# Changing an antibody Fv against a Sphingomonadales NIPSNAP domain-containing protein

Target sequence: MIFLKAEIAINPGHLEAMLELLETRIFPIMETKGRWRLVGCFVQRTGRLNTIVDLWEMDDYADFAATYAAFREQPDYPEIRVLLDTYVETETLTFMEARGGLIARRENDLWT

Starting Fv: VH: QVQLVQSGAEVKKPGASVKVSCKGSGYDFTDHYMHWVRQAPGQRLEWIGEIFPRWGRTKYNQKFKGRVTLTVDISASTAYMELSSLRSEDTAVYYCARDLLENSYSALDIWGQGTLVTVSS VL: DVVMTQSPLSLPVTPGEPASISCRSSQSLSLGSSFSFLNWYLQKPGQSPQLLIYGASNRASGVPDRFSGSGSGTDFTLKISRVEAEDVGVYYCMQHRYSPATFGQGTKVEIK

The site on the NIPSNAP protein was mostly helical. One stretch ran from A17 to K33 and continued through a loop to the strand residue R37, and a second ran from P75 to Y87. In the starting model, CDR-H1 and CDR-H2 gathered around target E31 and T32, CDR-H3 reached across R25 and P28 to D76, and the light chain covered E20, T24, E79 and L83.

Binder residues carry H: or L: for the heavy or light chain, and residues without a prefix belong to the target. Numbering is sequential along each chain and follows no antibody scheme. All structures were computed, and every statement about binding is a prediction from a modeled interface, with nothing measured.

## H:W55Y + L:F35W

When H:W55Y + L:F35W was applied to the starting design, predicted binding fell sharply. H:W55 in CDR-H2 had rested against E31, R35, W36 and R37 and hydrogen-bonded to the W36 backbone. L:F35 in CDR-L1 had sat among R25, E79, I80 and L83. The variant could not be placed reliably on the target. Tyrosine may have missed the backbone bond, or tryptophan may have crowded the light-chain site.

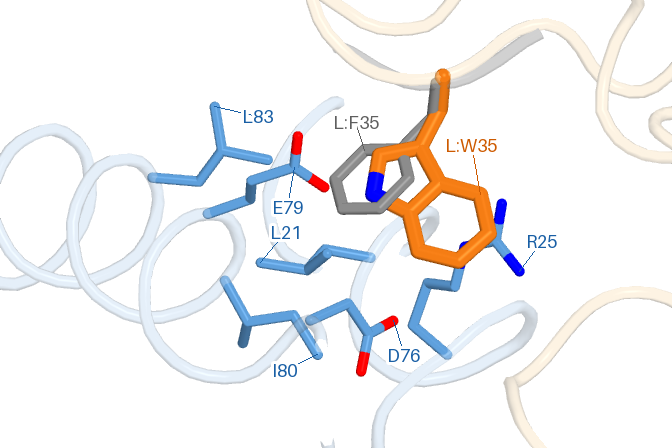
L:F35W laid onto the earlier pose near R25, E79, I80 and L83, with the old side chain gray, the new one orange and target residues blue. Here and below, any dashes link polar atoms that lie close in one sampled model; the discussion ignores those that don't recur across predictions.

## H:T58A + L:L31F

Compared with the starting design, H:T58A + L:L31F produced looser predicted binding. H:T58 in CDR-H2 had only grazed D109, while L:L31 in CDR-L1 had leaned on E20 and L21. The new model was too uncertain to show which change was responsible, or why.

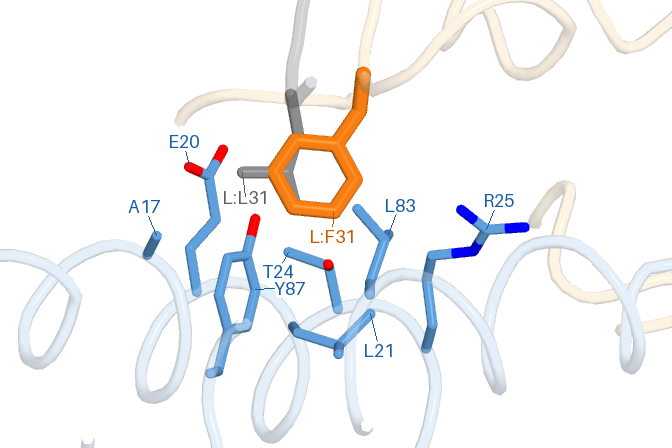
L:L31F beside target A17, E20, L21, L83 and Y87.

## H:W55E + H:Y105E

H:W55E + H:Y105E left the modeled hold on the target far looser than at the start. It removed the tryptophan that spanned E31 and R35 to R37, along with the CDR-H3 tyrosine that lay against R25. No dependable pose emerged. Although both glutamates were introduced near arginines, opposite charge apparently could not replace broad aromatic surfaces.

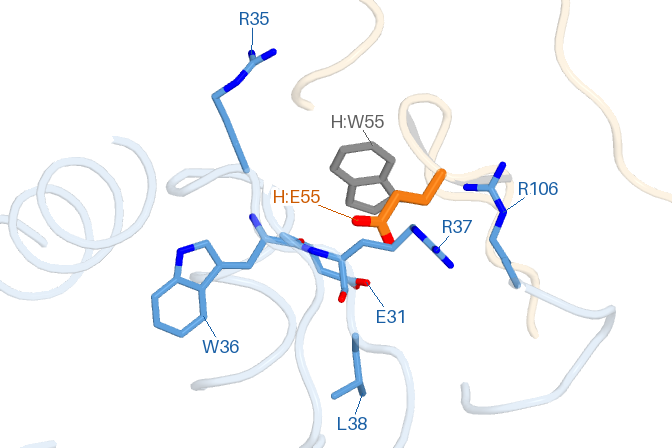
H:W55E laid onto the earlier pose near E31, R35, W36 and R37.

## H:L101F + L:F37Y

With H:L101F + L:F37Y applied, predicted binding rose greatly over the start. In CDR-H3, H:L101 had touched P28 and T32. The phenylalanine lay against P28 and I29, and its backbone hydrogen-bonded to K33. In CDR-L1, L:F37 had contacted T24 and R25, whereas the tyrosine settled on T24 and hydrogen-bonded to it.

Nearby, H:E102 gained a salt bridge to K33. H:S104 exchanged its backbone hydrogen bond to R25 for a side-chain one and lost I29, and L:L31 lost L21. Fuller nonpolar packing and the added hydroxyl could both have helped. Both changes were carried forward in the best design so far.

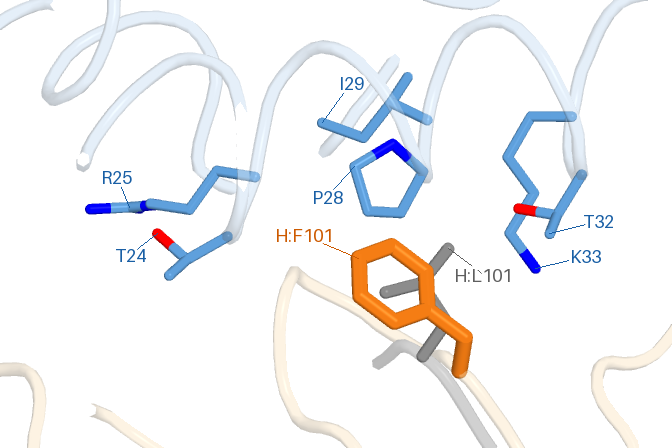
H:L101F beside target P28, I29, T32 and K33.

## H:T58L + H:F101E

Against the best design so far, H:T58L + H:F101E gave much weaker predicted binding. H:T58 had made no lasting contact, but H:F101 had covered P28 and I29. The variant had no trustworthy pose. Placing a carboxylate on that nonpolar patch was a likely cost, since a charge is hard to strip of water.

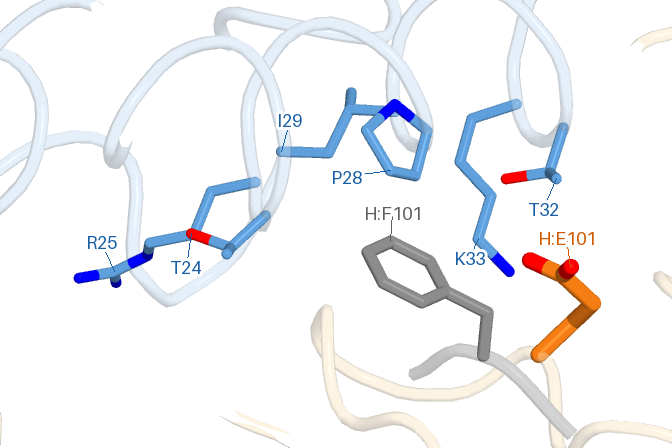
H:F101E laid onto the earlier pose near P28, I29 and K33.

## H:T58Y + H:F101W

H:T58Y + H:F101W left the predicted hold looser than in the best design so far. H:Y58 found no steady partner. H:W101 kept P28 and the backbone bond to K33 but touched T32 in place of I29. The binder shifted, bringing H:R57 against E31 and L38 and breaking the H:E102 salt bridge. The larger ring may not have fitted beside I29.

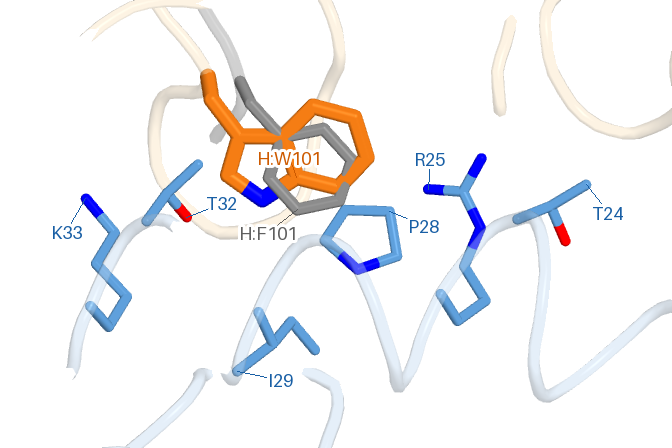
H:F101W beside target P28, I29, T32 and K33.

## H:G56S + L:R97N

When H:G56S + L:R97N was applied to the best design so far, computed binding went down. L:R97 in CDR-L3 had lain against E20 and formed a salt bridge, where the shorter, neutral asparagine made only a hydrogen bond. H:G56 had lacked a stable contact, and serine merely brushed N108 and D109. Losing the E20 charge pair was a plausible cause, though the bonds from H:E102 to K33 and H:S104 to R25 also disappeared.

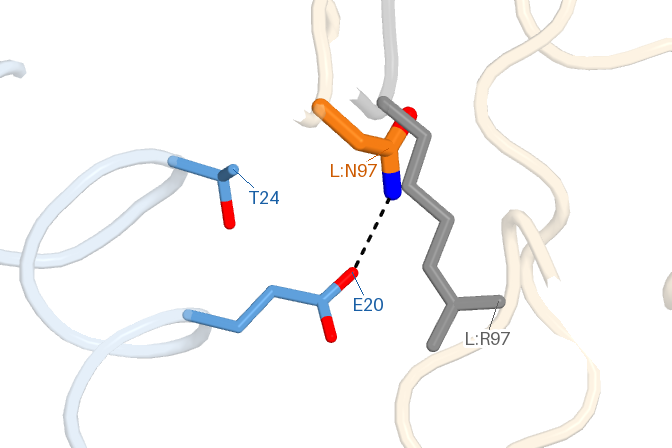
L:R97N beside target E20 and T24.

## H:F52Y + L:S34R

Compared with the best design so far, H:F52Y + L:S34R produced far looser predicted binding. H:F52 in CDR-H2 had rested on E31 and T32, and L:S34 in CDR-L1 had just reached E79. An arginine might have paired with E79, but no reliable arrangement was found, and the earlier contacts did not explain the loss.

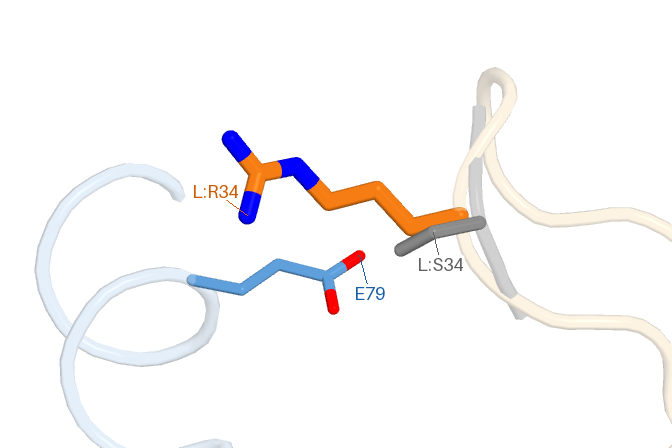
L:S34R laid onto the earlier pose near E79.

## H:F101Y + L:S34P

H:F101Y + L:S34P left the modeled grip much weaker than that of the best design so far. The pose shifted, and H:Y101 left P28 and I29 for T32 and K33, keeping its backbone bond. H:S104 lost R25, and H:E102 lost its salt bridge. L:P34 skimmed E79 as serine had. The hydroxyl may have been unwelcome on the nonpolar patch, or proline may have strained CDR-L1.

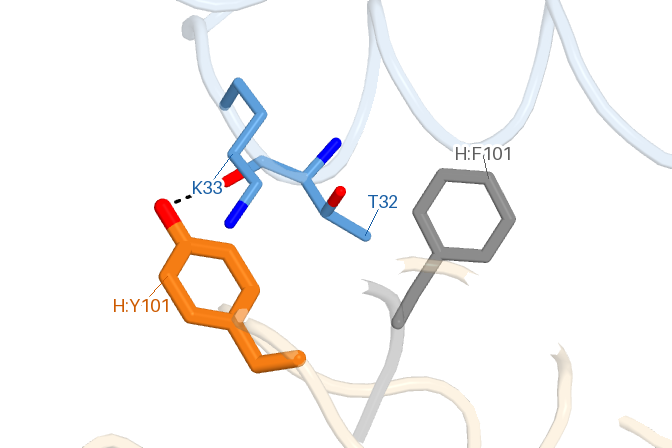
H:F101Y near T32 and K33, with the old binder laid onto the new pose.

## H:F52N + H:N103D

With H:F52N + H:N103D applied to the best design so far, predicted binding dropped steeply. H:F52 had covered E31 and T32, and H:N103 in CDR-H3 had touched P75. The variant's placement was uncertain. Removing the ring probably cost packing, and the aspartate may have been repelled by nearby D76.

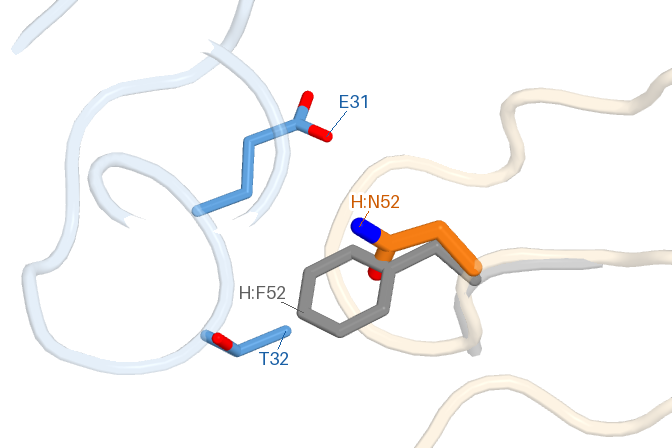
H:F52N laid onto the earlier pose near E31 and T32.

## H:S104Y + L:Y37D

Relative to the best design so far, H:S104Y + L:Y37D produced much looser computed binding. H:S104 had hydrogen-bonded to R25 and D76. Tyrosine lay against both, but its only hydrogen bond was a backbone one to R25. L:D37 gave up the packing and hydrogen bond at T24 and scarcely reached R25. New contacts from L:L31 to R25 and L:Y98 to E20 apparently did not make up for these losses.

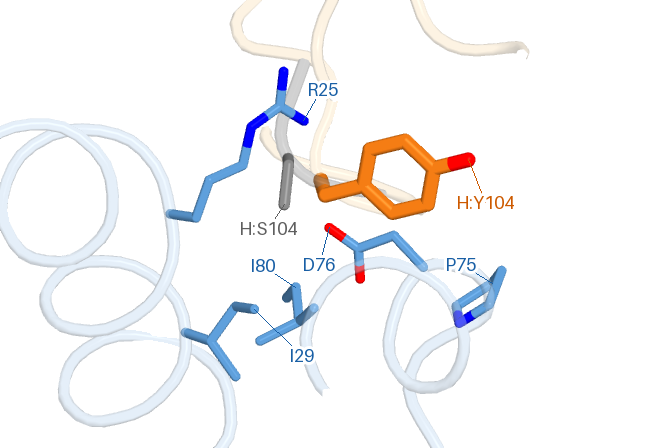
H:S104Y beside target R25, I29, P75 and D76.

## H:F52N + L:N58K

H:F52N + L:N58K left the predicted hold looser than in the best design so far. H:N52 traded the ring's packing against E31 and T32 for a hydrogen bond to E31, and the H:E102 salt bridge was lost. Neither L:N58 nor L:K58, in CDR-L2, engaged the target steadily. The decline was milder than with H:F52N + H:N103D, suggesting that the aspartate had added harm or that the lysine helped indirectly.

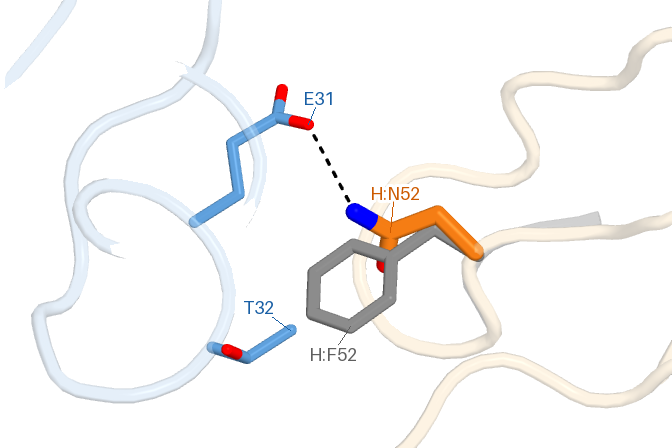
H:F52N beside target E31 and T32.

## H:F52R + H:K59E

When H:F52R + H:K59E was applied to the best design so far, expected binding fell a long way. The ring over E31 and T32 was again removed, and no credible pose resulted. H:K59 in CDR-H2 had no steady contact at this stage, but it had paired with E23 in the starting model, so a glutamate there may have met repulsion.

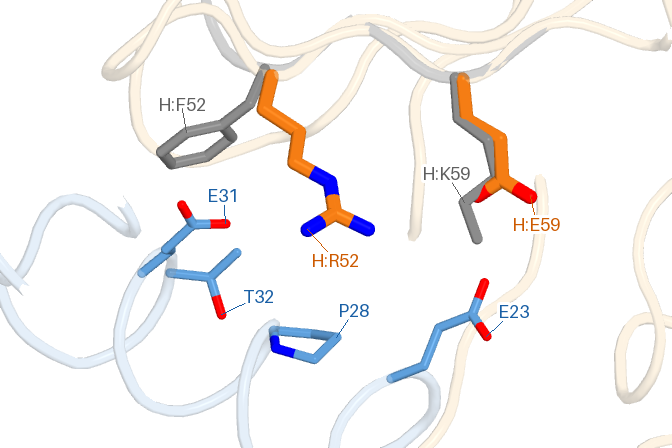
H:F52R + H:K59E laid onto the earlier pose near E23, P28, E31 and T32.

## L:L31F + L:Y98L

Compared with the best design so far, L:L31F + L:Y98L produced tighter predicted binding. L:L31 had been only grazing E79, whereas phenylalanine nestled among A17, E20, L21, L83 and Y87, a largely nonpolar patch spanning both helical stretches. Neither L:Y98 nor L:L98, in CDR-L3, held a steady contact. H:N103 and H:Y105 gained contacts with R25, while H:S104 lost its bond to R25 and H:E102 its salt bridge.

Filling the patch was a likely source of the gain. However, L:L31F had fared worse alongside H:T58A in the starting design, so the result appeared to depend on the partner change or the background. Both new changes were carried forward.

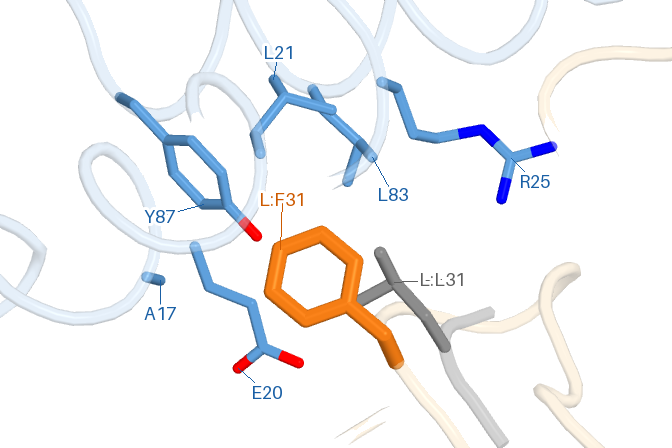
L:L31F beside target A17, E20, L21, L83 and Y87.

## H:Y33F + L:F31L

H:Y33F + L:F31L left the modeled hold looser than in the best design so far. In CDR-H1, H:F33 kept T32 but lacked the hydroxyl that had bonded to E31. L:L31 retained only L21 from the phenylalanine's patch. H:N103 and H:Y105 lost R25, and L:F35 lost L83. Either change could have caused the decline, which occurred even though the H:E102 salt bridge returned.

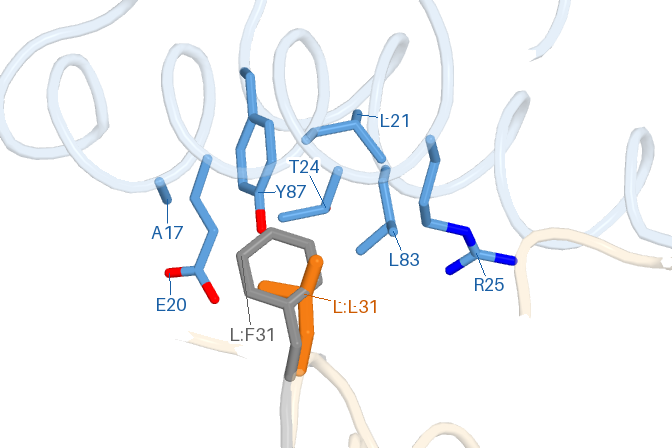
L:F31L beside target A17, E20, L21, L83 and Y87.

## H:Y33H + H:S104Q

With H:Y33H + H:S104Q applied to the best design so far, predicted binding went down sharply. H:H33 lost the bond to E31 and hardly reached T32. H:Q104 lay against I29, giving up the serine's contact with R25 and its bond to D76. H:N103 and H:Y105 also lost R25. Histidine may have been too short for its site, and glutamine too long for the serine's.

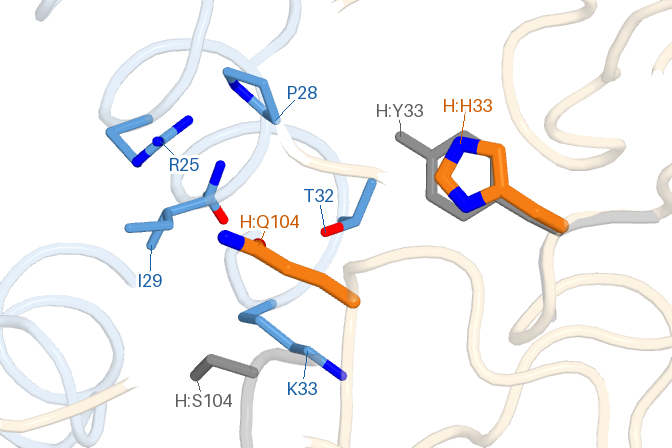
H:Y33H + H:S104Q near R25, P28, I29 and T32, with the old binder laid onto the new pose.

## The final design

The best design overall carried H:L101F + L:L31F + L:F37Y + L:Y98L. It was predicted to bind far better than the start, and its interface was modeled with confidence.

Final Fv: VH: QVQLVQSGAEVKKPGASVKVSCKGSGYDFTDHYMHWVRQAPGQRLEWIGEIFPRWGRTKYNQKFKGRVTLTVDISASTAYMELSSLRSEDTAVYYCARDLFENSYSALDIWGQGTLVTVSS VL: DVVMTQSPLSLPVTPGEPASISCRSSQSLSFGSSFSYLNWYLQKPGQSPQLLIYGASNRASGVPDRFSGSGSGTDFTLKISRVEAEDVGVYYCMQHRLSPATFGQGTKVEIK

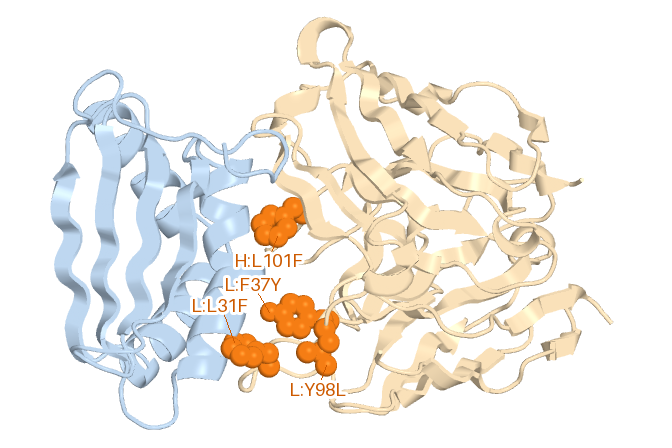
The whole final complex, with the target pale blue, the binder pale orange and side chains that differ from the start shown as orange spheres.

## What the predictions favored

Changes always came in pairs, so preferences at single positions are inferences. The predictions favored phenylalanine on both nonpolar patches, with H:F101 over P28 and I29 and L:F31 among A17, L21, L83 and Y87. Leucine, tryptophan and tyrosine in place of H:F101 all missed I29. They also favored keeping the aromatic residues H:F52 on E31 and T32, H:W55 along W36 and R37, and H:Y105 and L:F35 around R25.

Polar sites appeared to need side chains of matching reach: the hydroxyls of H:Y33 for E31 and L:Y37 for T24 and R25, and the small H:S104 for D76. The acidic residues E20, E23 and E31 were met by L:R97, H:K59 and H:R57, respectively. The salt bridge from H:E102 to K33 seemed dispensable.

The predictions disfavored variants that replaced interface rings with charged or small polar side chains, enlarged rings that were already well seated, put bulk at H:S104, removed the positive charge facing E20, or added acids near E23 or D76.